Scientist: How does an antibody grip a surface that sets a cluster of acidic side chains beside exposed backbone and oily rings? That is the problem posed by this site on a DUF2513 domain-containing protein from Pseudomonadaceae.

The target sequence is: MRRDMELIRVIMLKLEDWDKSPSSIISSPDIGEDFPIEGFTPEQVEYHYKLIVDKGWIDTGGFPVRFGYFYFRALTDEGHDFVDSVRDEEVWAMTRDGAKKAGTFTLDLLGQLAKGFAKKQIEKHTGIEL

The starting antibody Fv is: VH: QVQLLQSGAELVRPGSSVKISCKASGYTFTSGRMHWVKQRPGQGLEWIGQISPKSGKTHYNGNFRDKATLTADKSSSTAYMHLSSLTSEDSAVYFCARLPDPKDNSAYWGQGTLVTVSA VL: DIQMTQSPASLSVSVGETVTITCRASENIFGKLIWYQQKQGKSPQLLVYAADPYVDGVPSRFSGSGSGTQYSLKINSLQSEDFGSYYCQHDLGGTVTFGAGTKLEIK

Colleague: All the structures and binding effects here are computed, and only experiments could confirm them. Numbering runs sequentially along each chain. At the start, heavy-chain Arg33 forms salt bridges with the target's Glu33 and Asp34, and heavy-chain Lys57 pairs with its Asp30. Light-chain Phe30 and Leu92 rest against the target's Phe63.

Scientist: Should light-chain Pro53Lys be considered a gain-of-binding variant?

Colleague: Yes, it is predicted to gain binding, and it becomes the running best. Neither proline nor lysine holds a steady contact from this CDR-L2 position, so the contacts don't explain the gain. Added positive charge may suit an acidic target, but that is an inference.

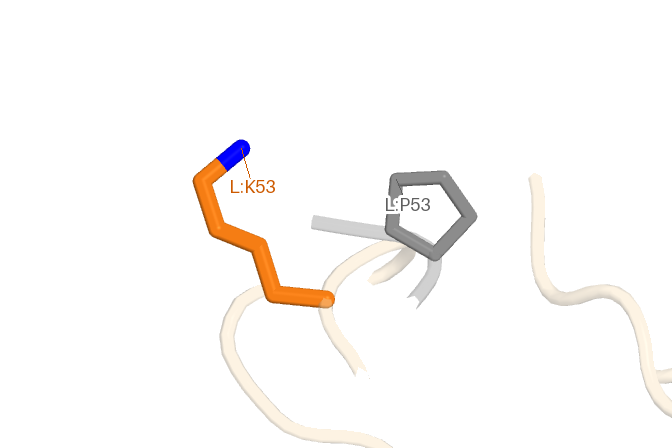
Light-chain Pro53Lys, with no target residue near enough to draw; close-ups show the old side chain in gray, the new in orange and target residues in blue. Here and below, any dashes link polar atoms that lie close in one sampled model; a bond that most other predictions lack is treated as absent in the text.

Scientist: Is binding better after heavy-chain Lys57Ile, or not?

Colleague: Not better. It is predicted to be far worse. Lys57, in CDR-H2, lies against the target's Asp30 and forms a salt bridge with it. With isoleucine, the antibody has no reliable modelled placement. Leaving that carboxylate beside a branched hydrocarbon is a plausible cause, and the lysine stays.

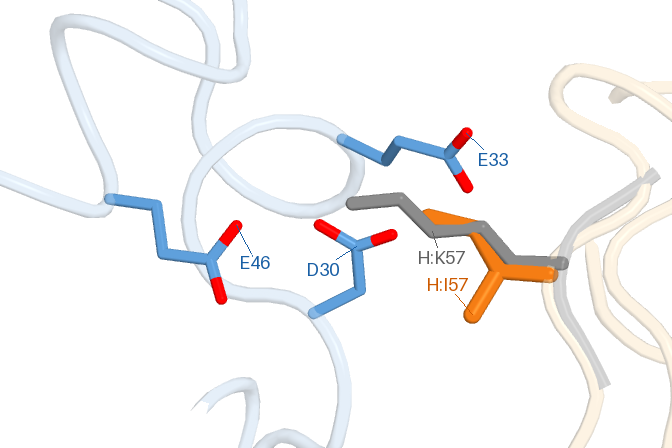
Heavy-chain Lys57Ile, overlaid on the earlier pose with the target's Asp30, Glu33 and Glu46.

Scientist: Does heavy-chain Arg33Tyr + light-chain Gly93Leu leave binding unchanged?

Colleague: No, predicted binding goes down, so the pair is dropped. Heavy-chain Arg33, in CDR-H1, rests on the target's Pro29 and pairs with Asp34, while the backbone of light-chain Gly93, in CDR-L3, hydrogen-bonds to the target's Tyr71. The variant's pose is too uncertain to read. Tyrosine cannot supply the charge, and leucine may crowd a close backbone approach, but either could be responsible.

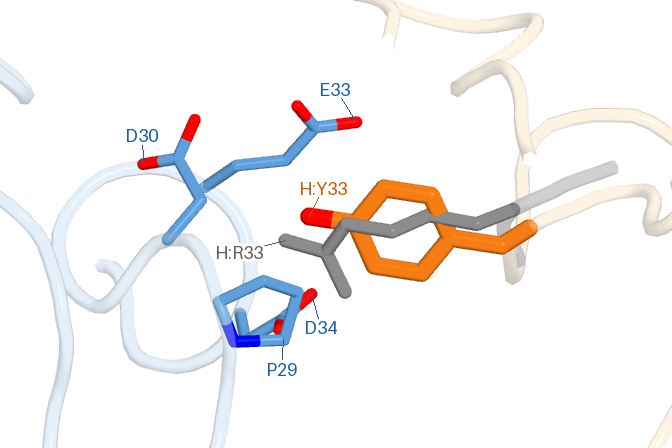
Heavy-chain Arg33Tyr beside the target's Pro29, Asp30, Glu33 and Asp34.

Scientist: In your view, is heavy-chain Gln50Arg + Ser55Ala + light-chain Leu92Ile a gain or a loss?

Colleague: Seemingly neither. The prediction is a wash, and the running best stands. Heavy-chain Arg50 presses on the target's Pro29, which glutamine only grazes, but Ala55 gives up serine's hydrogen bond to Glu33. Light-chain Ile92 keeps the contact with Phe63, adds Ile25 and makes a backbone hydrogen bond to Ser27. Meanwhile heavy-chain His59 leaves Pro29, and Pro102 trades the target's Ile26 for Ser28. The gains and losses may simply cancel.

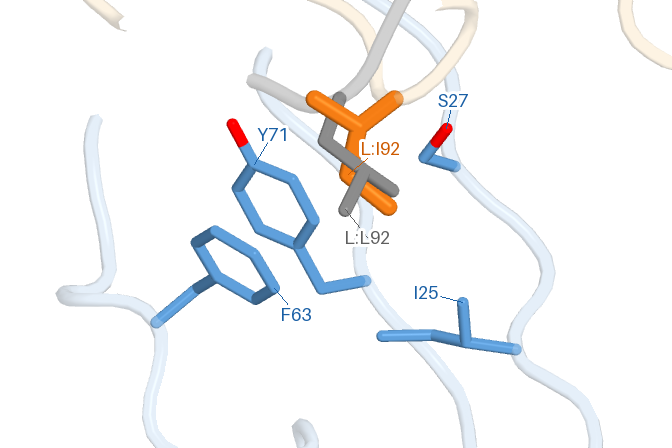
Light-chain Leu92Ile among the target's Ile25, Ser27, Phe63 and Tyr71.

Scientist: Up, down or flat: how does heavy-chain Arg33His + Gln50Ile + light-chain Gly94Leu affect binding?

Colleague: Down, and steeply, in the prediction. The set is discarded, and it yields no dependable pose. Mostly neutral histidine is a poor substitute for heavy-chain Arg33 in its salt bridge with Asp34. Heavy-chain Gln50 and light-chain Gly94 both skim the target's Pro29, where branched side chains might not fit. Both rounds that remove Arg33 fare badly, but each also replaces a CDR-L3 glycine, so the cause stays open.

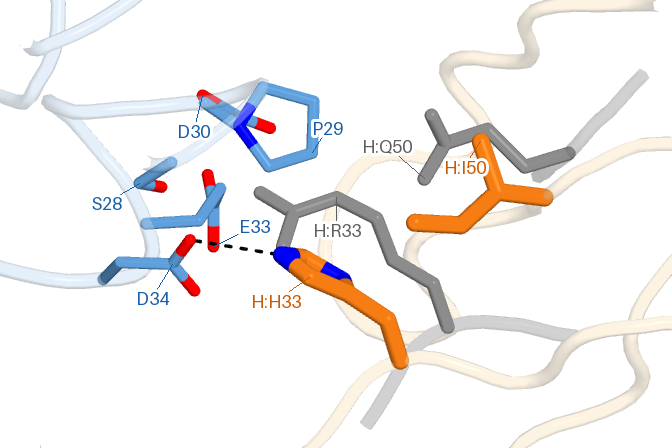
Heavy-chain Arg33His + Gln50Ile near the target's Ser28, Pro29, Asp30, Glu33 and Asp34.

Scientist: Does light-chain Leu92Trp count as a gain-of-binding variant?

Colleague: No, it is predicted to lose a great deal of binding, so leucine stays. Leu92 sits against the target's Phe63, whereas the tryptophan variant finds no convincing position. Isoleucine is accommodated here in the earlier combination, which suggests room for a medium aliphatic side chain but not a large indole.

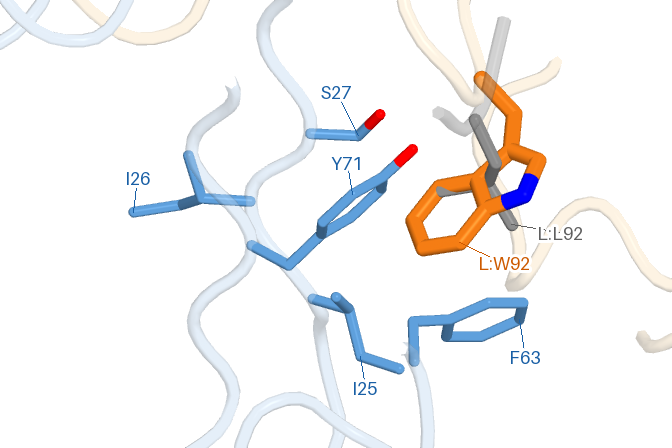
Light-chain Leu92Trp with the target's Ile25, Ile26, Ser27, Phe63 and Tyr71.

Scientist: Is binding better after heavy-chain Lys54Arg + Ser55Lys?

Colleague: Better, yes, as computed, and this becomes the running best. In CDR-H2, Lys54 only brushes the target's Glu33, whereas Arg54 lies against Pro42. Lys55 exchanges serine's hydrogen bond to Glu33 for salt bridges with Asp30 and Glu46. Long, positive side chains plausibly suit this acidic patch, though the credit belongs to the pair.

The neighbors adjust too. Heavy-chain Lys57 loses its bridge to Asp30, so that particular pairing seems dispensable once another lysine serves the acid. Heavy-chain Pro102 moves from the target's Phe35 to Trp18, and heavy-chain Asp101 ends up close to the like-charged Asp34.

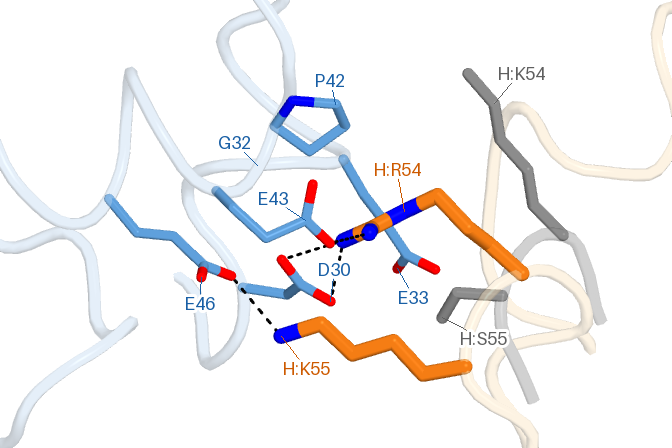
Heavy-chain Lys54Arg + Ser55Lys facing the target's Asp30, Glu33, Pro42, Glu43 and Glu46.

Scientist: Does light-chain Gly31Asp + Lys32Asn + Asp52Tyr leave binding unchanged?

Colleague: No, predicted binding goes up, and all three carry forward. In CDR-L1, Gly31 has no lasting contact, but Asp31 touches and hydrogen-bonds to the target's Ser24. Lys32 leans on Ile25, whereas Asn32 hydrogen-bonds to its backbone. Short polar side chains appear well matched to this exposed loop. Position 52 has no steady partner before or after, but neighboring light-chain Lys53 now forms a salt bridge and a hydrogen bond with the target's Asp19. No single replacement can claim the gain.

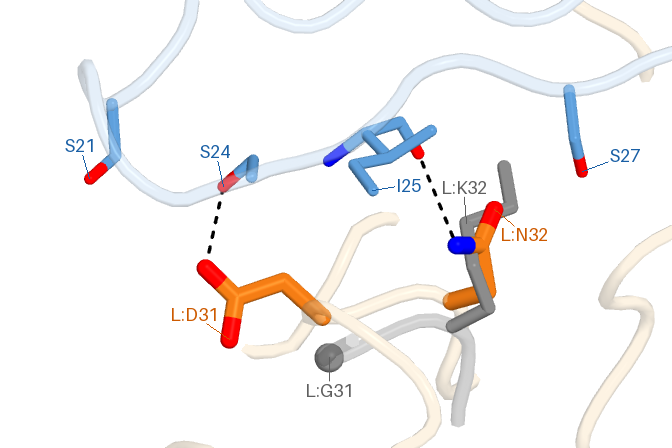
Light-chain Gly31Asp + Lys32Asn alongside the target's Ser21, Ser24, Ile25 and Ser27.

Scientist: Would you call light-chain Tyr52Leu a gain or a loss?

Colleague: Seemingly a loss of predicted binding, so tyrosine stays. Neither side chain holds the target steadily in this comparison. However, light-chain Asp31 loses its hydrogen bond to the target's Ser24, and light-chain Phe30 settles against that serine. The tyrosine may help indirectly by positioning the adjacent loop.

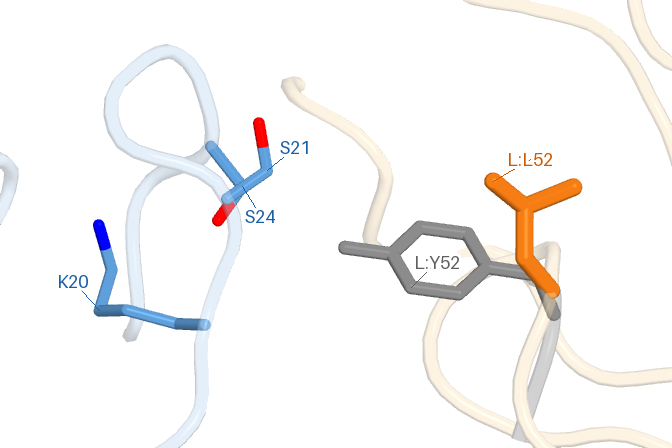
Light-chain Tyr52Leu near the target's Lys20, Ser21 and Ser24.

Scientist: Up, down or flat for heavy-chain Pro102Gly + Lys103Thr?

Colleague: Far down, by prediction, and the running best is kept. In CDR-H3, Pro102 nestles against the target's Trp18, Ile26, Ser28 and Asp34. Lys103 bridges to Asp34, hydrogen-bonds to the Glu33 backbone and lies along Pro36. After the replacements, glycine merely skims the target and threonine hydrogen-bonds to Trp18. The whole antibody shifts, costing heavy-chain Arg33 its salt bridge to Glu33, and heavy-chain Arg54 its bridges to Asp30 and Glu43. New CDR-H2 contacts with Glu33 apparently cannot make up for losing a rigid ring and a long cation together.

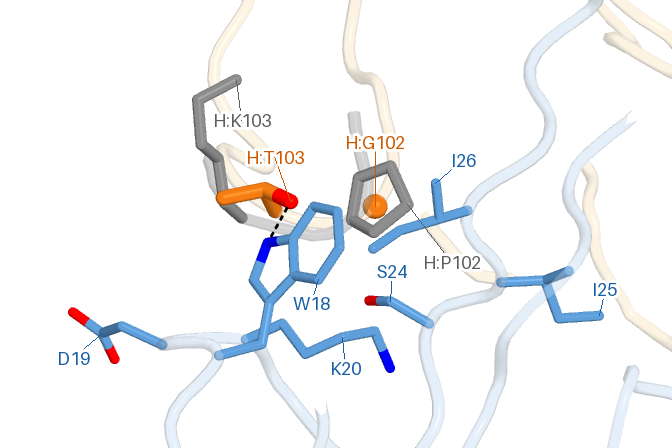
Heavy-chain Pro102Gly + Lys103Thr, with the old binder overlaid on the new pose, near the target's Trp18, Lys20, Ser24, Ile25 and Ile26.

Scientist: Should heavy-chain Asp101Ser + light-chain Val96Ala be considered a gain-of-binding variant?

Colleague: Yes, it gains modelled binding and becomes the running best. Heavy-chain Asp101 presses its negative charge against the target's Asp34, while neutral serine only just reaches it. Relief of that repulsion is the likeliest reason, though light-chain position 96, with no steady contact in either form, could contribute indirectly. Heavy-chain His59 gains contact with Pro29, and the improvement comes despite heavy-chain Lys103 losing its salt bridge to Asp34.

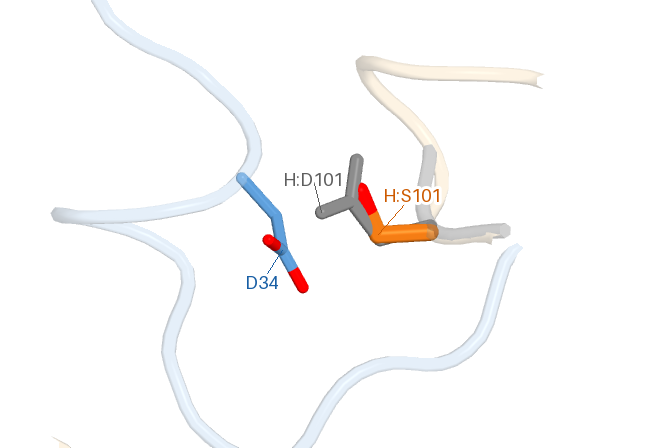
Heavy-chain Asp101Ser next to the target's Asp34.

Scientist: Is binding better after heavy-chain Asn105Tyr, or not?

Colleague: Not better. Predicted binding is about the same, so asparagine stays. Asn105 has no regular partner, and tyrosine only grazes the target's Trp18 and Ile26. Heavy-chain Ser101 and Lys103 gain hydrogen bonds to Asp34, but Lys103 lets go of Glu33 and heavy-chain His59 leaves Pro29. The ring seems to reshuffle contacts with no net benefit.

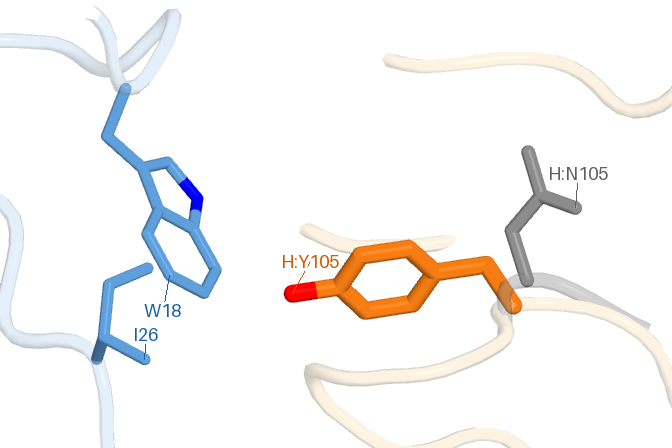
Heavy-chain Asn105Tyr near the target's Trp18 and Ile26.

Scientist: Does heavy-chain Asp104Thr + light-chain Val55Ala leave binding unchanged?

Colleague: Yes, essentially unchanged in the prediction, and neither is kept. Neither position engages the target steadily, before or after. Heavy-chain Lys103 moves toward the target's Trp18 and Phe35, while it and heavy-chain Arg54 lose their hold on Glu33. Unlike Asp101, heavy-chain Asp104 presses on no target acid, so there may be little repulsion to relieve.

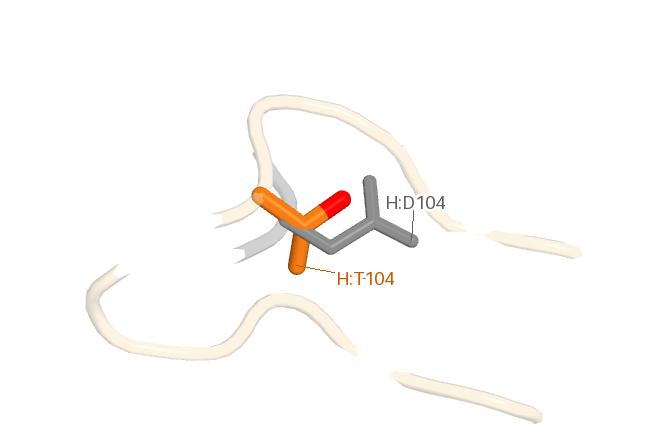
Heavy-chain Asp104Thr, with no target residue near enough to draw.

Scientist: Is heavy-chain Lys55Asp + light-chain Phe30Asn a gain or a loss, as you see it?

Colleague: Seemingly a loss in computed binding, so the pair is set aside. Heavy-chain Lys55 bridges to the target's Glu46, whereas aspartate puts a negative charge near Asp30, and heavy-chain Arg54 loses Glu46 as well. Light-chain Asn30 keeps the backbone hydrogen bond and contact with Ile25, but lacks phenylalanine's contact with Phe63. Charge reversal and lost aromatic packing could both contribute.

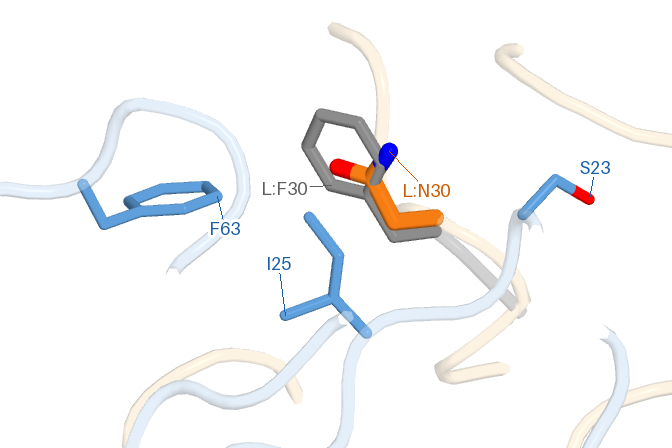
Light-chain Phe30Asn beside the target's Ser23, Ile25 and Phe63.

Scientist: Which design comes out best overall?

Colleague: The one with heavy-chain Lys54Arg + Ser55Lys + Asp101Ser and light-chain Gly31Asp + Lys32Asn + Asp52Tyr + Pro53Lys + Val96Ala. It is predicted to bind far better than the start, with a confidently modelled interface. In that final model, light-chain Tyr52 also hydrogen-bonds to the target's Ser21 backbone.

Its sequence is: VH: QVQLLQSGAELVRPGSSVKISCKASGYTFTSGRMHWVKQRPGQGLEWIGQISPRKGKTHYNGNFRDKATLTADKSSSTAYMHLSSLTSEDSAVYFCARLPSPKDNSAYWGQGTLVTVSA VL: DIQMTQSPASLSVSVGETVTITCRASENIFDNLIWYQQKQGKSPQLLVYAAYKYVDGVPSRFSGSGSGTQYSLKINSLQSEDFGSYYCQHDLGGTATFGAGTKLEIK

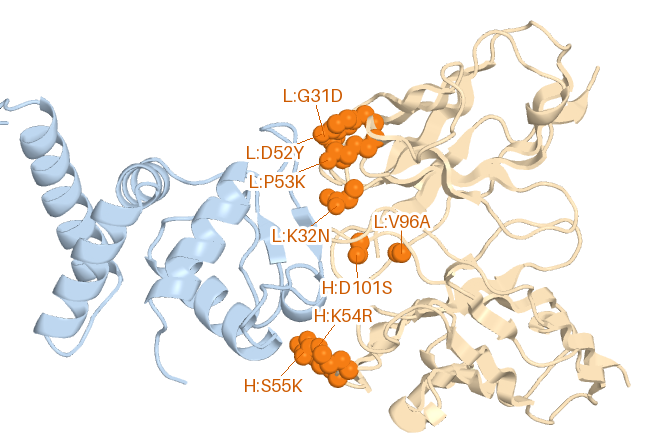
The whole final complex, with the target pale blue, the binder pale orange and side chains that differ from the start as orange spheres.

Scientist: So what does this target want from a binder?

Colleague: The predictions favor long, positive side chains at heavy-chain 33, 54 and 55, facing the target's Asp30, Glu33, Asp34, Glu43 and Glu46. In CDR-H3, they favor a small neutral residue at 101, proline at 102 against the target's Trp18 and Ile26, and lysine at 103.

On the light chain, they favor hydrogen-bonding side chains at 31, 32, 52 and 53 along the target's Asp19 to Ile25 loop, with phenylalanine at 30 and a medium aliphatic residue at 92 against its Phe63. Several of these preferences rest on combined replacements.

They disfavor acids pressed against the acidic patch, isoleucine at heavy-chain 57, tryptophan at light-chain 92 and, less certainly, bulk in place of the light-chain glycines at 93 and 94.